Fitting an antibody to an EF-hand protein

The surface this antibody covered was largely helical, a patch of methionine, leucine and alanine side chains with charged residues along one edge. It belonged to our target, an EF-hand domain-containing protein from Thermomonosporaceae.

Here is the target: MANVEDYRATFEMVDVDGDGYISAAELKNLMSALGQEITDSRAVEVIVEGDRSRDGKLSLEEFAQFVASYGI

And here are the starting heavy and light variable domains: VH: EVQLVESGGDLVKPGGSLKLSCAASRFTFSSYFMSWVRQTPDKRLEWVATINRRGKYTYYPDSVKGRFTISRDNAKNTLYLQMSSLRSEDTAMYYCARLDLFLLDYWGQGTSVTVSS VL: DVVMTQTPLSLPVSLGDQASISCRSSQSDSQNIFRGPLHWYLQKPGQSPKVLMYKTSNRASGVSDRFSGSGSGTDFTLKISRVEAEDLGVYFCSQFVGYAVTFGAGTKLELK

The two are predicted to dock like this:
């Protein structure tokens, strides 16, 4: 299980509008900053896989679980 | 160009307290995470604190946790570092730096802190 | 606990020499710690650090194409094709691990 506190700073840096969720566009910006460019469709796939609330975005907990499972 | 100007460095005795300031200009201060990084006399760089855009979340290494407090006043475009229980190992040049997505992209000139009997 | 190891710590050169600086990050036992990109900073004498290279191989604005960066995983290299006087100073690598930023000990590039 990912410790969400380990990812809060990263999440906060990525969540530019401060709404508590990460959009596909914000995820793409994160991956670009890490030097790992992804396509728009890949960013959407990641959101869909983690988005239990079906609002097209990831919460902190969903983001932390995604990052921990992919080994970023 | 982004401008960061630190102040408040001084000579203090062990166990003492000191508050550093960093005046920010020529960018939207409230849109950025900010950090303090110190350079010890052996020239090593050591991260000491980070604060989020709104000042709600703060982060510290174990070496200063509980002794140092980072804060910000977005209305005054000013970053602060409150230091207490100072030790000789805290002797360093203290830099304020802007954090943009994992990069400390602009640094101030530094303010010198000496902790000595 | 991630440690950034730079080699060499001191690099005496003549102007016009090639220079190479290594930065290695240690592996952590924990796989849930976020690891950010590798950056290089240059601190010229009497100045504060400035970004030199970001995300391994990208030069900051105004940085000469004599500088190149490479590497992946835990091993990274900064190269200077021909050292000029303006290149002298201390070079630091850095990486975020979780919310913490860690710096290498620095490499002092200095004249023989």
């Amino acid at each position: 299980m990912a410790n969400v506190e380990d990812y809060r700073a990263t999440f906060e840096m990525v969540d530019v509008d401060g709404d508590g969720y990460i959009s596909a566009a914000e995820l793409k910006n994160l991956m670009s900053a890490l030097g790992q460019e992804i396509t728009d469709s890949r960013a959407v796939e990641v959101i869909v896989e983690g988005d239990r609330s079906r609002d097209g975005k990831l919460s902190l907990e969903e983001f932390a679980q995604f990052v921990a499972s992919y080994g970023i | 160009e982004v401008q960061l100007v630190e102040s408040g460095g001084d000579l203090v005795k062990p166990g003492g307290s000191l508050k550093l300031s960093c005046a920010a200009s020529r960018f939207t201060f409230s849109s950025y995470f900010m950090s303090w990084v110190r350079q010890t006399p052996d020239k090593r760089l050591e991260w000491v604190a980070t604060i989020n855009r709104r000042g709600k979340y703060t982060y510290y290494p174990d070496s200063v946790k509980g002794r140092f407090t980072i804060s910000r006043d977005n209305a005054k475009n000013t970053l602060y570092l409150q230091m207490s229980s100072l030790r000789s190992e805290d002797t360093a040049m203290y830099y304020c730096a802007r954090l943009d997505l994992f990069l400390l992209d602009y640094w101030g000139q530094g303010t010198s802190v000496t902790v000595s009997s | 606990d991630v440690v950034m190891t730079q080699t060499p710590l001191s690099l005496p050169v003549s102007l016009g020499d090639q220079a190479s600086i290594s930065c290695r990050s240690s592996q952590s036992d924990s796989q849930n710690i976020f690891r950010g990109p590798l950056h290089w900073y240059l601190q010229k004498p009497g100045q504060s650090p400035k970004v030199l290279m970001y995300k391994t191989s990208n030069r900051a604005s105004g940085v000469s194409d004599r500088f190149s960066g490479s590497g992946s995983g835990t091993d990274f290299t900064l190269k200077i094709s021909r050292v000029e006087a303006e290149d002298l100073g201390v070079y630091f690598c850095s990486q975020f691990v979780g919310y913490a930023v860690t710096f290498g000990a620095g490499t002092k590039l200095e004249l023989k």

Every structure and outcome I'll describe was computed, not measured in the lab. Numbering runs sequentially along each chain. I'll label antibody residues heavy or light, so any unlabelled residue is the target's.

At the start, heavy F33, R53, L99, L101 and F102 gathered around the target's M13, while heavy N52 hydrogen-bonded to the neighbouring E12. Light F34 reached toward the target's far end, at V67 and I72. A script made each candidate from the best design so far, which I'll call the template.

The first candidate paired heavy F102L with light P37M. The phenylalanine had rested against T10, M13, L30 and L34, while the proline grazed A33 and L34. Versus the template, the pair was predicted to bind far worse. No reliable complex emerged. Perhaps leucine couldn't fill the ring's space, though either change could have been responsible.

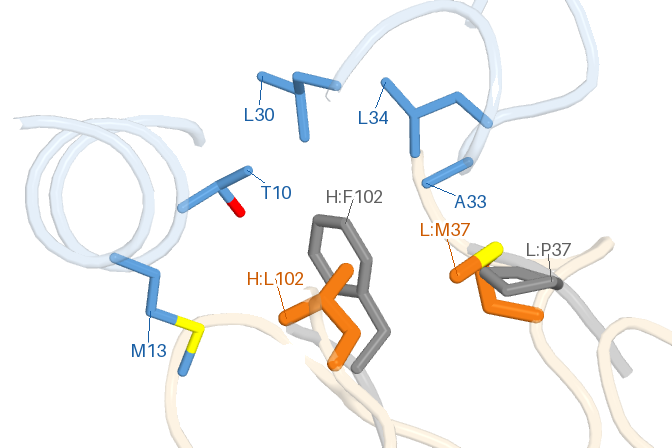
Heavy F102L and light P37M, with old side chains gray, new ones orange, and target T10, M13, L30, A33 and L34 blue. In every panel, a dashed line is a polar contact in that particular model; some don't hold up in repeat predictions, and the text doesn't count them.

Next came light G98L, at a glycine that only brushed D6 and T10. It appeared to improve predicted binding, and this candidate became the template. The leucine lay against D6 and Y7, probably covering helix surface that glycine, with no side chain, had left open.

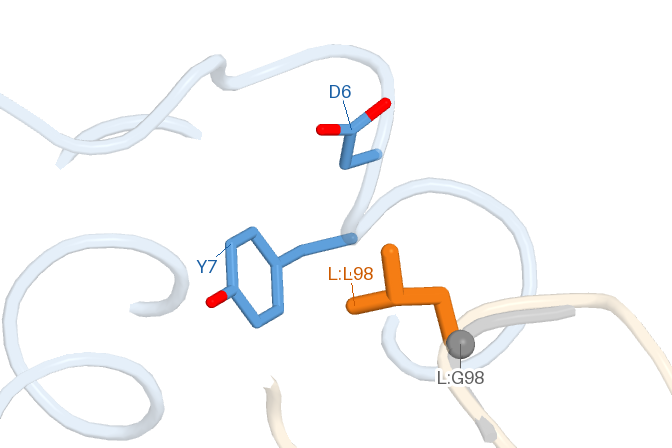
Light G98L beside target D6 and Y7.

Then heavy N52H, Y59V and L101W came with light Y99V. Heavy N52 had hydrogen-bonded to E12, heavy Y59 touched A9, heavy L101 met M13 and A33, and light Y99 skimmed D6 and A9. I'd call this set a big loser for predicted binding. With no trustworthy placement of the antibody, I couldn't assign the damage to any one change.

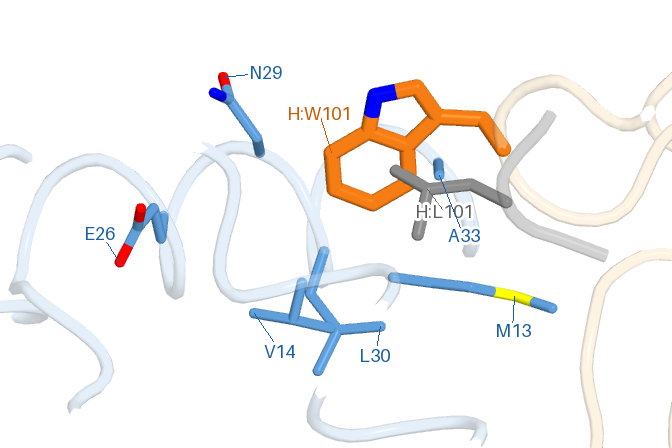
Heavy L101W with target M13, V14, E26, N29, L30 and A33.

Another candidate combined heavy F33L and R54L with light F96I and L98Y. Both phenylalanines had touched M13, the heavy one also E12. The leucine had covered D6 and Y7, and the arginine had no lasting partner. Versus the template, this was predicted to bind much worse. The complex was uncertain, but removing aromatic rings around the methionine may have contributed.

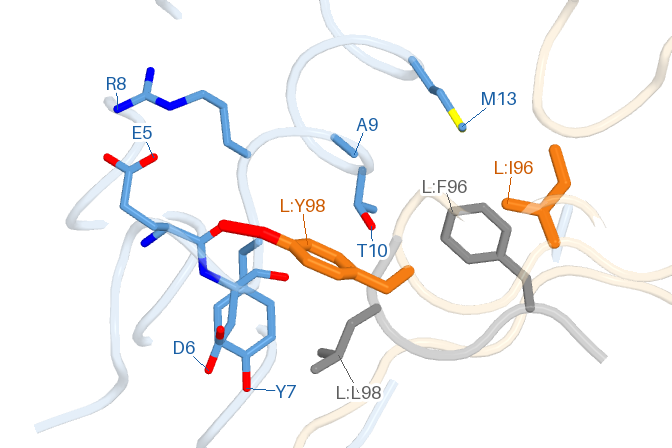
Light L98Y and F96I near target D6, Y7, T10 and M13.

Heavy R53S replaced an arginine that leaned on M13 and hydrogen-bonded to the backbone of E12 and M13. It appeared to impair modelled binding severely, leaving no dependable structure. Arginine can donate hydrogen bonds to exposed carbonyls near a helix end, and serine was presumably too short to reach them.

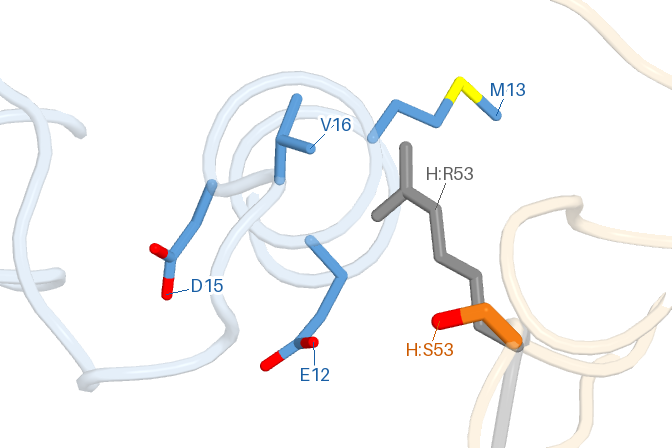
Heavy R53S with target E12, M13, D15 and V16.

Light P37A changed the proline that grazed A33 and L34. I'd call it neutral for predicted binding, and the template stayed. Alanine settled against L34, apparently a fair exchange of one small nonpolar residue for another.

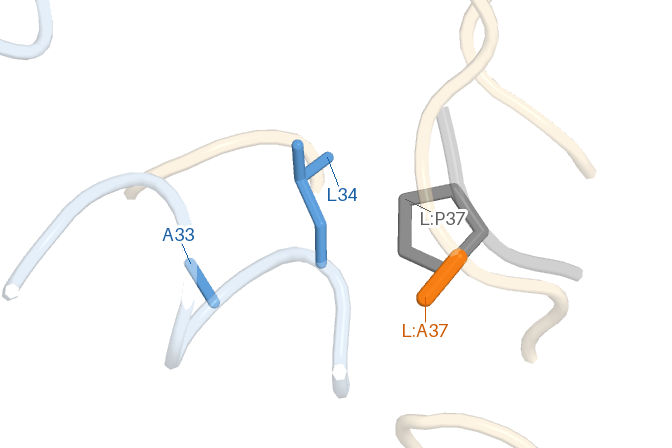
Light P37A beside target A33 and L34.

The next candidate carried light N32A, N58E, Y99K and A100R. In the template, only the tyrosine among these kept even a faint contact, with D6 and A9. Versus the template, the set was predicted to bind about equally well, and it wasn't kept. The lysine formed a salt bridge with D6, while heavy F102 lost hold of L34. These may have cancelled, or the bridge may have offered little over contact with water.

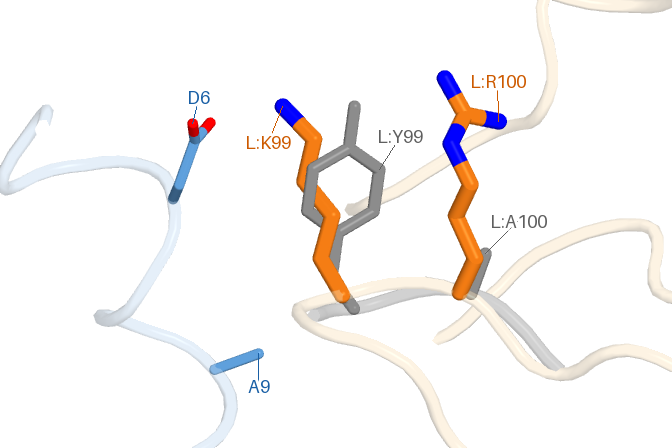
Light Y99K and A100R with target D6 and A9.

Heavy R54K then joined light R35K, L98P and Y99S. The heavy arginine had no regular contact, the light arginine brushed L34, the leucine covered D6 and Y7, and the tyrosine skimmed D6 and A9. Together they appeared to impair predicted binding. Proline kept D6 but lost Y7, neither lysine held a contact, and serine skimmed as tyrosine had. I suspected the missing leucine, given its earlier benefit, though this candidate didn't isolate it.

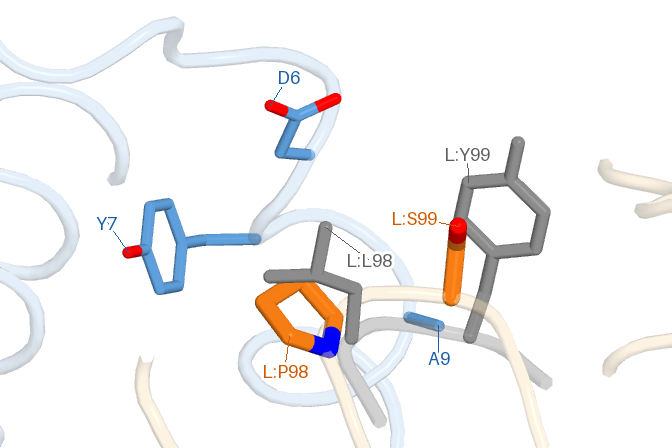
Light L98P and Y99S near target D6, Y7 and A9.

Next, heavy L101W came with light S30H, P37A and Y99D. The leucine had met M13 and A33, and the serine nothing consistently. The proline had grazed A33 and L34, and the tyrosine D6 and A9. I'd call this combination a winner for predicted binding, and all four changes entered the template.

Tryptophan kept the leucine's partners and added V14, N29 and L30, suggesting that a broad ring suited this mostly nonpolar patch. Histidine hydrogen-bonded to the A68 backbone and touched I72, while alanine and aspartate made only glancing contact. Light I33 also gained packing with the target's M31 and L34 and a backbone hydrogen bond to Q36. The tryptophan's earlier poor showing therefore probably depended on its companions.

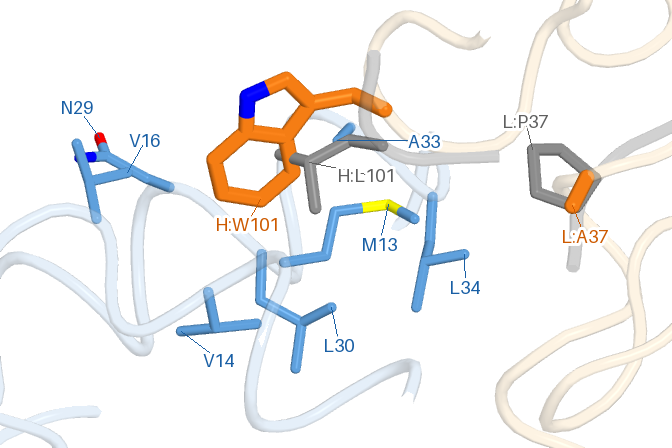
Heavy L101W and light P37A with target M13, V14, N29, L30, A33 and L34.

Heavy Y57D was then tried with light D29F, I33F and G36Y. The tyrosine had lain against R8 and E12, hydrogen-bonding to R8. The aspartate had touched I72, and the glycine brushed L34 and Q36. The isoleucine had nestled among M31, L34, F66, V67 and Y70, its backbone bonded to Q36. Versus the template, the candidate was expected to bind far worse. No convincing arrangement emerged. Three new aromatic rings may have crowded the light loop, or the loss of the heavy tyrosine may have mattered.

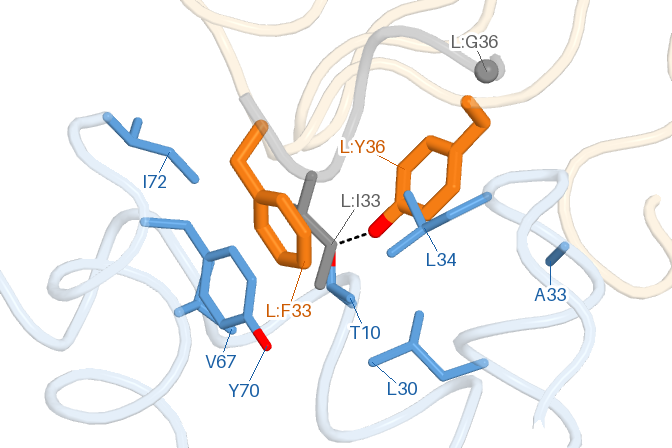
Light I33F and G36Y near target L30, A33, L34, V67, Y70 and I72.

Another candidate paired heavy W101R with light N32H. The tryptophan had spanned M13, V14, N29, L30 and A33, while the asparagine just reached Q36, Y70 and G71. The pair appeared to impair predicted binding greatly. Arginine only skimmed M13 and A33. Histidine met G71 and light Y34's position, still without its hydroxyl, met the target's F63, but light I33 let go of the target's L34, F66 and V67. A charged side chain was probably a poor match for that greasy patch, although the histidine could have contributed.

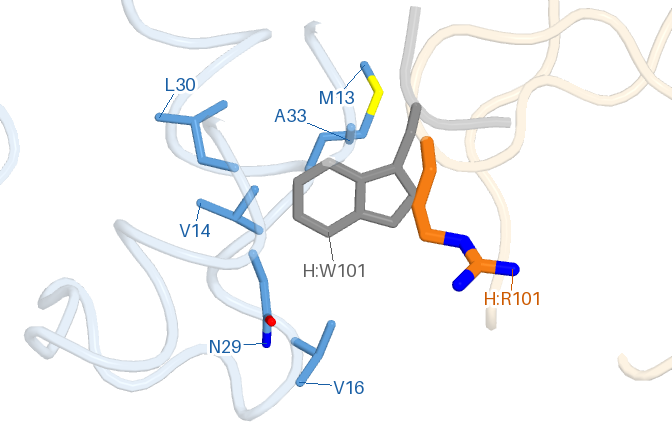
Heavy W101R with target M13, V14, V16, N29, L30 and A33.

Heavy W101L returned that same wide-reaching tryptophan to leucine, with nothing else changed. I'd call it a loser for predicted binding, so tryptophan stayed. Leucine reached only M13 and A33, and light I33 lost its contacts with the target's M31, L34 and Q36. This isolated the tryptophan's value and suggested that it also helped seat the light loop.

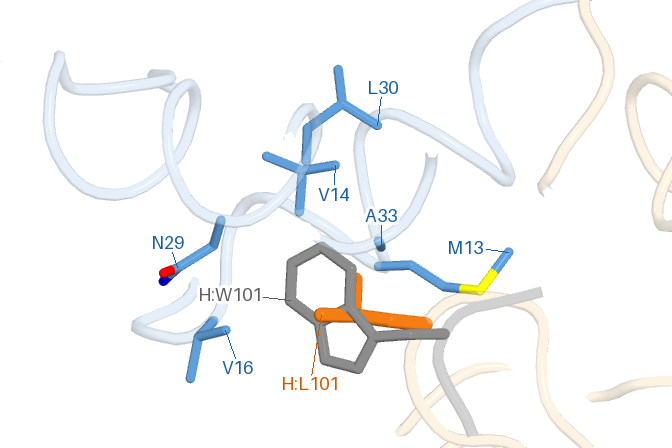
Heavy W101L with target M13, V14, V16, N29, L30 and A33.

Then came heavy Y59F with light F34Y. The heavy tyrosine had rested on A9, and the light phenylalanine on T10 and V67. Versus the template, the pair was predicted to bind better, and both changes were carried forward. Heavy F59 touched the target's R8 as well as A9, while the new light tyrosine kept V67 and hydrogen-bonded to T10. Either the wider ring contact or the paired hydroxyl could have supplied the gain.

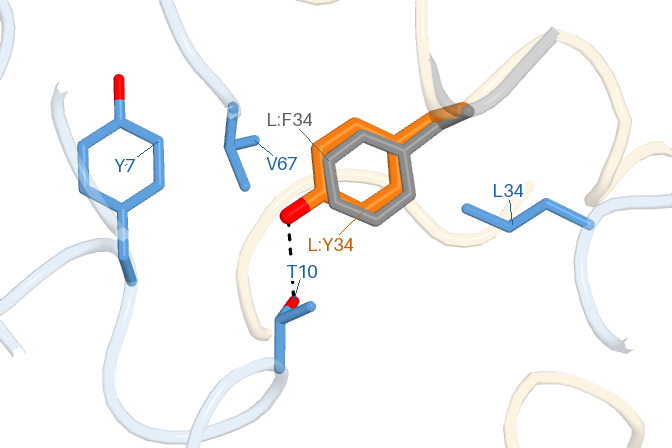
Light F34Y among target Y7, T10, L34 and V67.

Heavy F59A removed the ring lying on R8 and A9. It appeared to impair computed binding sharply, and no credible complex remained. Tyrosine and phenylalanine had both served here, whereas valine belonged to a poor candidate, so I inferred that the position needed an aromatic ring's reach.

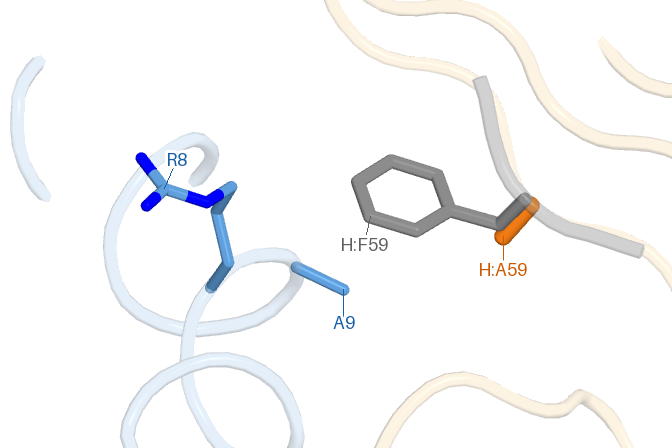
Heavy F59A beside target R8 and A9.

Light D29K and N32M changed residues that had touched I72 and Y70, respectively. I'd call this pair a major loser for predicted binding. Lysine found no stable partner, and methionine merely brushed L34, Y70 and I72. Light H30 lost the target's A68 and I72, and heavy F102 lost its A33 contact. New hydrogen bonds, from heavy Y57 to R8 and between the backbones of light G36 and target L34, evidently didn't compensate. The loop probably lost its grip on the target's tail, through either change or both.

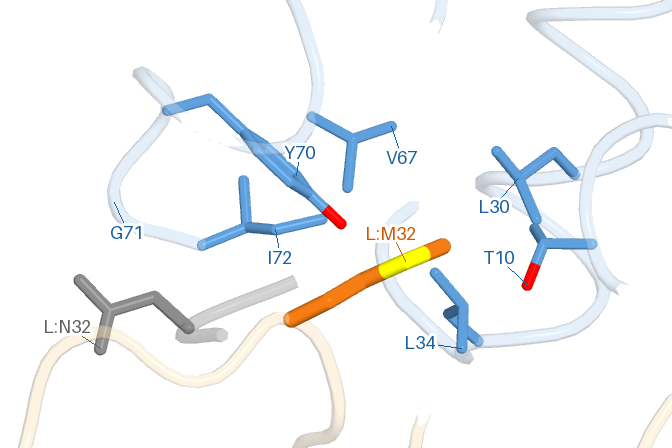
Light N32M near target L34, V67, Y70, G71 and I72.

The best design overall thus carried heavy Y59F and L101W with light S30H, F34Y, P37A, G98L and Y99D. It was predicted to bind far better than the start, with a confidently modelled interface.

Here is its sequence: VH: EVQLVESGGDLVKPGGSLKLSCAASRFTFSSYFMSWVRQTPDKRLEWVATINRRGKYTFYPDSVKGRFTISRDNAKNTLYLQMSSLRSEDTAMYYCARLDWFLLDYWGQGTSVTVSS VL: DVVMTQTPLSLPVSLGDQASISCRSSQSDHQNIYRGALHWYLQKPGQSPKVLMYKTSNRASGVSDRFSGSGSGTDFTLKISRVEAEDLGVYFCSQFVLDAVTFGAGTKLELK

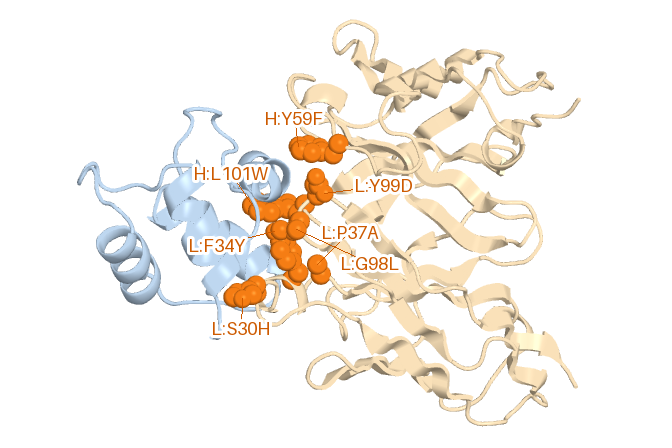
The final complex, with the target pale blue, the antibody pale orange, and side chains that differ from the start as orange spheres.

So what did this target want? The predictions favored a nonpolar enclosure around M13, built from heavy F33, L99, W101 and F102 and light F96, with heavy N52 and R53 supplying hydrogen bonds beside it. Single changes gave the clearest support to tryptophan at heavy 101, arginine at heavy 53, an aromatic ring at heavy 59, and leucine at light 98.

On evidence from combined changes, they also favored a light loop holding the target's far end, with aspartate at light 29, histidine at light 30, asparagine at light 32, isoleucine at light 33, and a tyrosine at light 34 bonded to T10. Light 37 accepted alanine, and light 99 seemed tolerant of either charge. What the predictions discouraged was shrinking the side chains around M13, putting charge on the nonpolar patch, or crowding that light loop.